The chemical problem at this site on phosphoglycolate phosphatase from Alcaligenaceae was to cover a nonpolar patch of leucine, alanine and proline while accommodating the charged and polar groups around it. All structures and binding outcomes here came from a prediction model, and none was measured in an assay.

Target sequence: MNDAGKILNTHTALIFDLDGTLINTEPDIRRALNDALKQCGFEPMPAQMPVPNMHATLGDIVSAVMESQRIPAAAMPDLLDAYANYYRDNGHVDAQLYPGVLAFLNKQQQRGCVMAVCTNKIRKDALRVLAHCEILPFFGSVVGGDTAVHPKPHPAPLLQVLQEISRVPQEAVFVGDTYVDALCASQVNMDFVHHEAGYGGEKVFEYPASARFMSYRDLLQV

Starting minibinder, 65 residues: MDFDFSDEDAKRFIRRFLAHGDNLQIRIVAEFLIDELGLDSEFPRAGYTREEYLEILKKLLEEAE

Backbone model:
Amino acid sequence: MNDAGKILNTHTALIFDLDGTLINTEPDIRRALNDALKQCGFEPMPAQMPVPNMHATLGDIVSAVMESQRIPAAAMPDLLDAYANYYRDNGHVDAQLYPGVLAFLNKQQQRGCVMAVCTNKIRKDALRVLAHCEILPFFGSVVGGDTAVHPKPHPAPLLQVLQEISRVPQEAVFVGDTYVDALCASQVNMDFVHHEAGYGGEKVFEYPASARFMSYRDLLQV
Amino acid sequence: MDFDFSDEDAKRFIRRFLAHGDNLQIRIVAEFLIDELGLDSEFPRAGYTREEYLEILKKLLEEAE
């Protein structure tokens, strides 16, 4: 069992980010963005360009794409409508669990661990993608970017999760992939475990983590 | 923003939950399905017991079949 596995098994609560931590959502979001751009008469994102600001809210993501492609600000409402229409027609078909997530969640549930989600994704969208990936029933709390007074890295959403699951920060570990998660956890003195296969890039390594792991499959060793 | 959660998706989700769900979080599942299926007036927000939530899920599955 690696260091991340040891840490996660000593806490009674696990709190997860969603995008880049439980579910690989970038291909799903990229397709929705490119469909919205096409519907509004704009060019798709360059193939080599990653979806910007995966740690942020949808509005921030769309704004970053618009700025990078010099799309006039006036197009924002039409792009948001087209983005919503894509999901209405297609759901989250391109969103996939990271390998080993389901087995890991089952293991923690069998051990009596309380689990929750803390994400900057809008709560309704988080519930939908968690349901489509068939992991929603593992979580006693789902806090979205619109649930608390401010999204991550502000501590409010994480404090709300702790209240909903009746835990203090020392009883929990925050599992996440970006600096926003690390910073959020540090502000409440909660241990942070870093999922390296997510969207954090180099910046997340500027923040301390109690452990880091590449694959949930590595956490399943007894 | 609308999300198109089909009746077939709901049935599949409910069946898997009922088959494997003894230690799973039934309240968040039931409240999600009630919202997605537009059934708030039939099942208003209340402090339902686990057994009451199970009966709601079974009823939803039976009505869809």

The binder's first two helices lay across the patch, formed by target L127, A131, L136 and P137, with salt bridges to target E134 and R128 at its edges. Every mutation below was in the binder, and each candidate was compared with the working design, the best so far.

R16H+I28L changed a first-helix arginine that paired with target E134 and a second-helix isoleucine that touched target L127, L136, S141 and V142. This binder was predicted to be a weaker hit than the starting design. H16 only grazed target P137, while L28 kept L127 and L136 but traded the strand residues for F139. Either the shorter, largely neutral histidine or the altered branching could have been responsible.

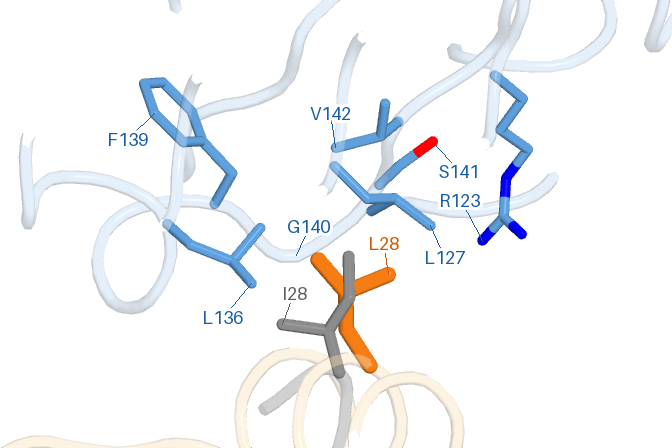
I28L near target L127, L136 and F139 through V142, with the old side chain gray, the new one orange and target residues blue. The close-ups each come from a single predicted structure, whose polar contacts are dashed; some don't hold up in repeat predictions, and the text doesn't count them.

L24E+L54A replaced a second-helix leucine lying against target Q109, P137 and F138, and a third-helix leucine with no steady target contact. The model showed a loss in affinity. E24 touched only target G140, and A54 remained off the interface. A carboxylate may have suited this spot poorly, or shortening L54 may have loosened the binder's fold.

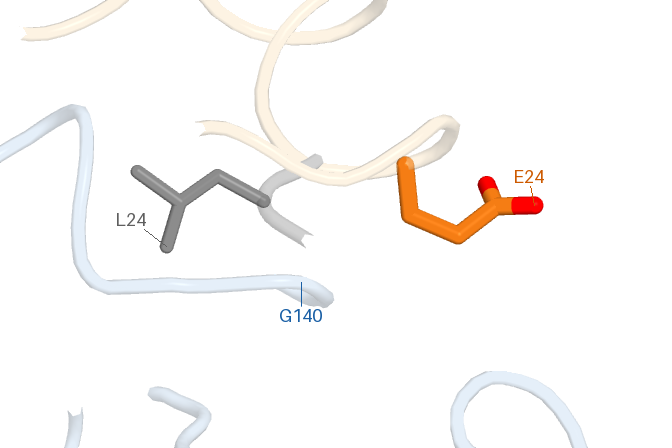
L24E near target G140, with the old binder laid onto the new pose.

D2N+L24A altered the same second-helix leucine and an aspartate in the N-terminal loop that rested on target R88. It was predicted to be about as effective a binder as the working design. N2 brushed target Y87, R88 and D89, and A24 met G140. Position 24 apparently did not need a large hydrophobic group.

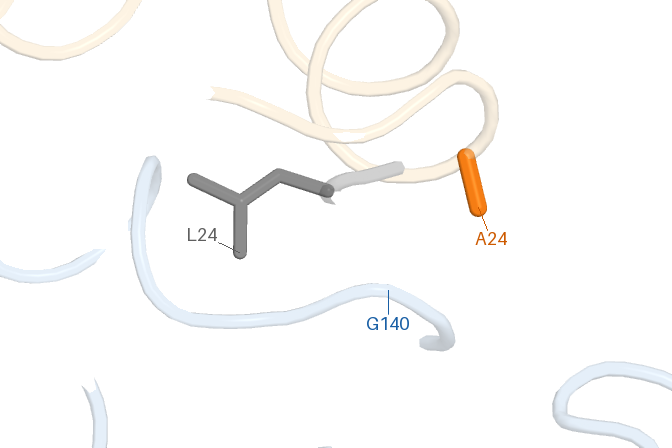
L24A near target G140, with the old binder laid onto the new pose.

D2S+L24Q put neutral polar groups in place of those residues, the partners of target R88 and of Q109, P137 and F138. The variant was predicted to bind about as well. S2 skimmed target R88 and D89, and Q24 touched G140. Since glutamine resembles glutamate in size, the earlier loss more likely reflected charge or L54A than polarity alone.

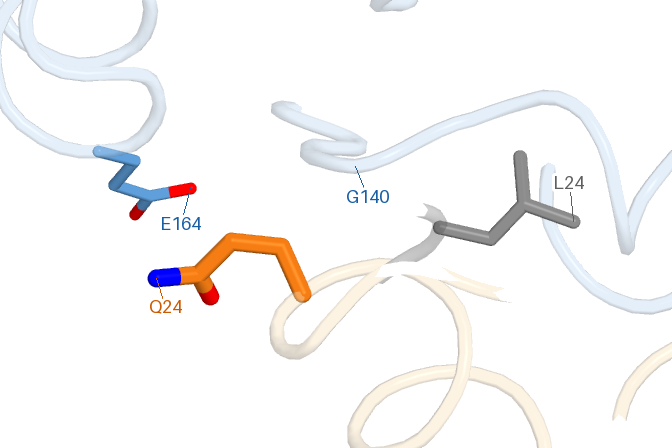
L24Q near target G140 and E164, with the old binder laid onto the new pose.

D9E+R16E lengthened a first-helix aspartate that had no steady partner and reversed the charge of the arginine paired with target E134. The result was a weaker predicted hit. Neither glutamate held a steady contact, the pose shifted, and binder L24 left target Q109 and F138. Repulsion from target E134 was a plausible cause.

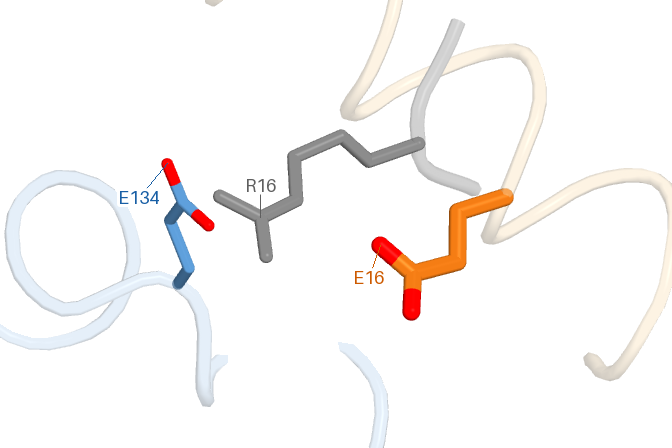
R16E near target E134.

D9S+F13M changed that unpartnered aspartate and a first-helix phenylalanine covering target A131, L136 and P137. The model showed a gain in affinity, and this became the working design. S9 lightly touched target E134, and M13 lay against P137. Binder R16 lost its salt bridge but reached target F138, so that ion pair seemed dispensable. Removing an acid near E134 may have helped, as may the flexibility of methionine.

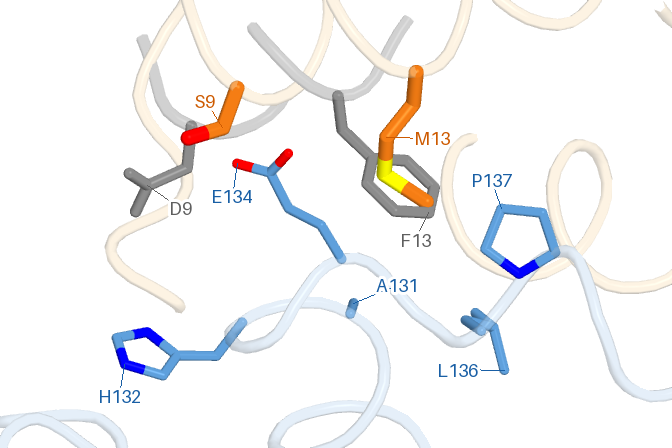
D9S+F13M near target A131, H132, E134, L136 and P137.

R16A+F32I removed the arginine, now touching target F138 and hydrogen bonding to the E134 backbone, and a second-helix phenylalanine spanning target L127, R128, A131 and L136. It was predicted to be a much weaker binder. The model could not place it confidently, so no new contacts could be read. Losing a long polar side chain and a broad ring together probably removed too much support.

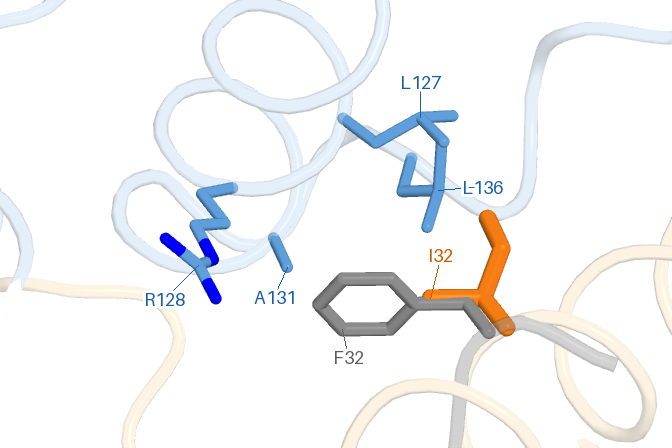
F32I near target L127, R128, A131 and L136, with the variant laid onto the earlier design's pose.

D35S+E36M neutralized two second-helix acids, the first without a steady contact and the second paired with target R128. The variant was predicted to bind worse. S35 found no partner, and M36 still touched R128 but could not form the salt bridge. With target K124 also nearby, this edge likely preferred negative charge.

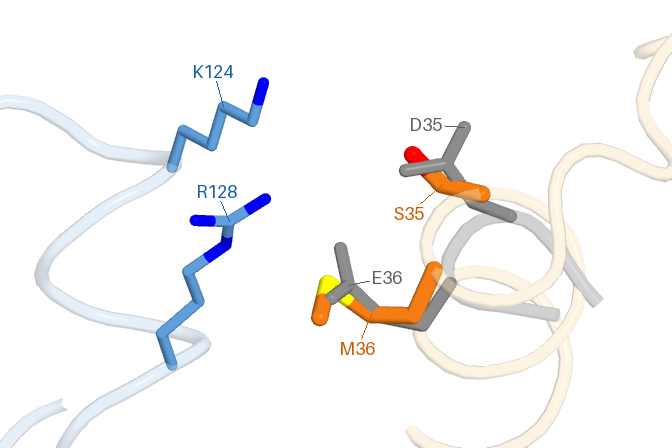
D35S+E36M near target K124 and R128.

F17A+D22T trimmed a first-helix phenylalanine that touched target P137 and replaced a loop aspartate with no steady contact. This was a far stronger predicted hit and became the working design. Neither new residue contacted the target steadily, but binder D4 gained a hydrogen bond to target H92, M13 reached A131, and R16 reached P137. The benefit appeared indirect, perhaps because the smaller side chain or altered loop let the helices settle differently.

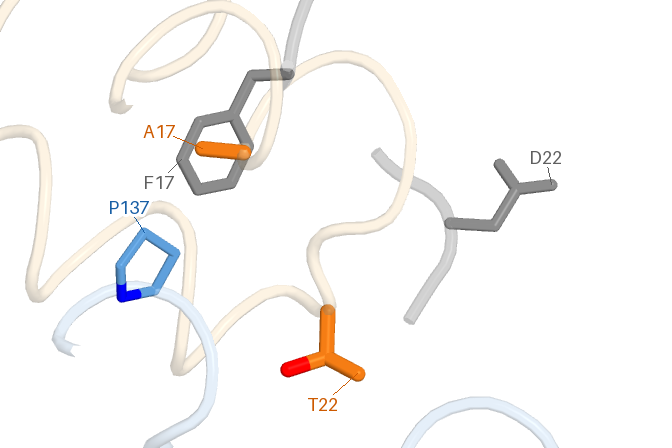
F17A+D22T near target P137.

L24F+Q25I changed two neighbors in the second helix. L24 now lay against target G140 and I165, while Q25 hydrogen bonded to target Q109 and the backbone of P137 and F138. The model showed a large loss in affinity. F24 kept the leucine's partners, and I25 touched target P137, F138 and F139 without hydrogen bonds. Binder H20 also lost its backbone hydrogen bond to Q109. Added bulk beside unsatisfied polar groups may have been costly.

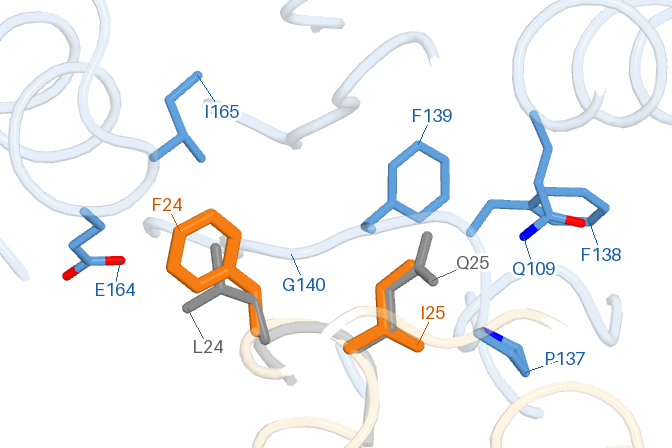
L24F+Q25I near target Q109, P137 through G140, E164 and I165.

D2L+Q25V replaced the loop aspartate, by then only grazing target R88, and the same hydrogen-bonding glutamine. It was predicted to be a comparably effective binder. L2 brushed target R128, V25 lay against P137 and F139, and binder R16 gained a hydrogen bond to Q109. The glutamine's hydrogen bonds thus seemed replaceable, making bulk a likelier explanation for the preceding loss.

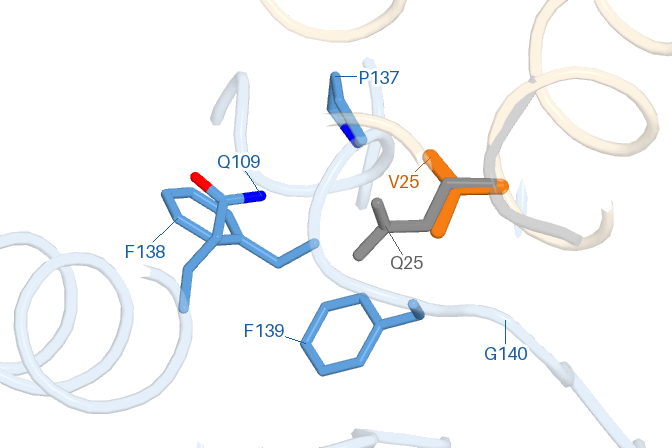
Q25V near target Q109 and P137 through G140.

D2S+Q25D again changed the light contact with target R88 and the glutamine bonded to Q109, P137 and F138. The variant was predicted to bind far worse. S2 still grazed R88, while D25 touched target P137 and hydrogen bonded to the G140 backbone. Because D2S had appeared in a neutral candidate, suspicion fell on D25, whose charge may have been poorly accommodated near backbone carbonyls.

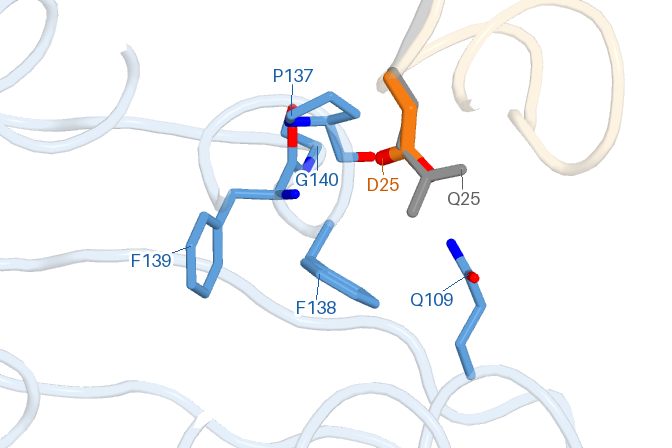
Q25D near target Q109 and P137 through G140.

I28V+V29L shortened a second-helix residue touching target L136, G140 and S141, and lengthened its neighbor on P137. This was a stronger predicted hit and became the working design. V28 kept L136 and G140, L29 lightly touched L136 and P137, and binder M13 reached target E134. Redistributing bulk may have improved the fit, though the contacts did not clearly explain the gain.

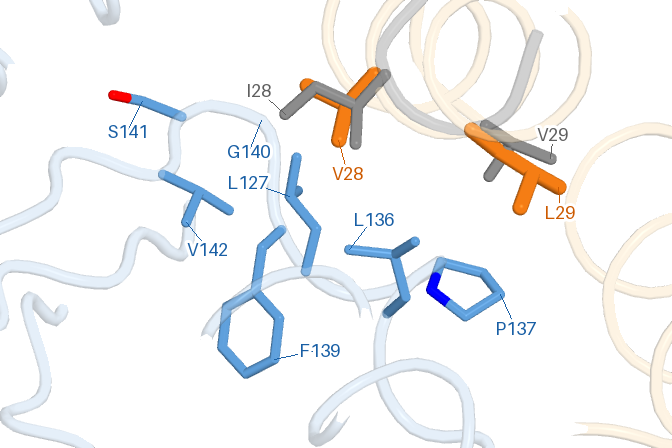
I28V+V29L near target L127, L136, P137 and F139 through V142.

D2G+L39F changed two loop residues, neither of which now contacted the target steadily. The model showed parity in affinity. Both replacements stayed off the interface, and binder L29 rested more firmly on target P137. These positions apparently contributed little.

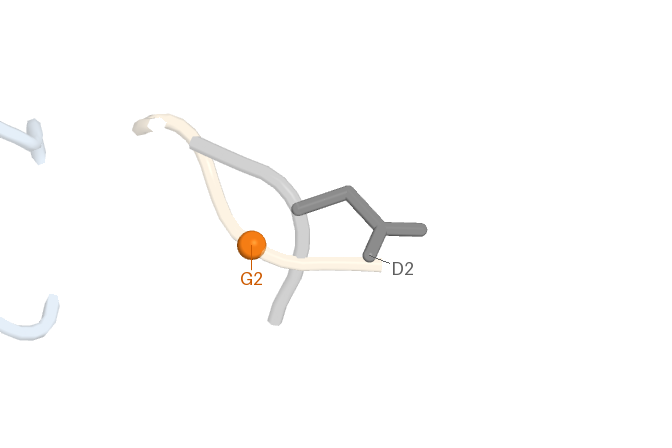
D2G, with no target residue close enough to be drawn.

D4N+F32A altered a loop aspartate that touched target G91 and R128 and hydrogen bonded to H92 and H132, along with the phenylalanine spanning L127, R128, A131 and L136. It was predicted to be a weaker binder. N4 retained only R128, and A32 only L127. Losing either the polar network or the ring's coverage could have accounted for this.

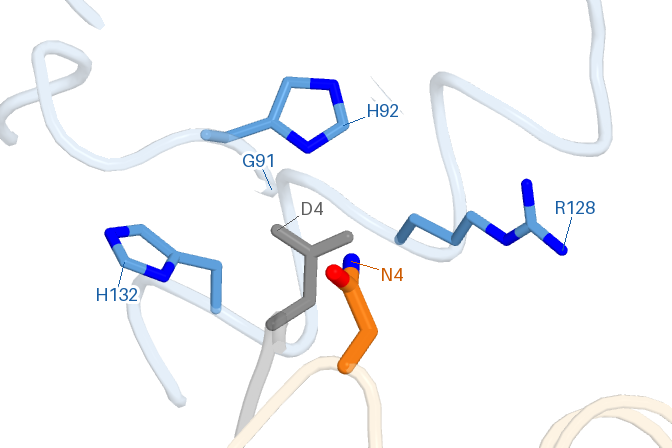
D4N near target G91, H92, R128 and H132.

The best design overall carried D9S+F13M, F17A+D22T and I28V+V29L. It had a confidently modelled interface and was predicted to bind far better than the start.

Final sequence: MDFDFSDESAKRMIRRALAHGTNLQIRVLAEFLIDELGLDSEFPRAGYTREEYLEILKKLLEEAE

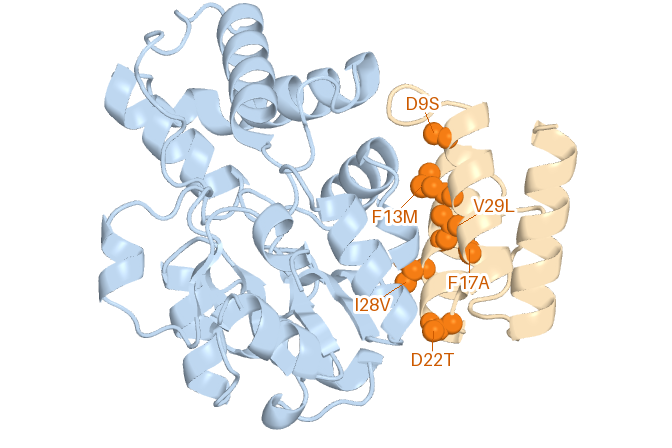
The whole final complex, with the target pale blue, the binder pale orange and side chains that differ from the start as orange spheres.

Mutations came in pairs, so preferences at single positions remained inferences. The predictions favored a nonpolar center, with binder F32 spread over target L127, A131 and L136, flexible M13 against A131 and P137, and compact V28 beside L136 and G140, next to L29. Around it they favored binder D4 at target H92 and H132, acids at 35 and 36 facing target K124 and R128, R12 paired with target E134, and a long R16 reaching target N106, P137 and F138. Position 25 suited glutamine or a small valine, and small or neutral residues at 9, 17 and 22 accompanied the gains, while position 2 tolerated wide variation. The predictions argued against acids at 16, 24 or 25, added bulk across 24 and 25, shortening R16 or F32, and stripping the negative charge that faced target R128.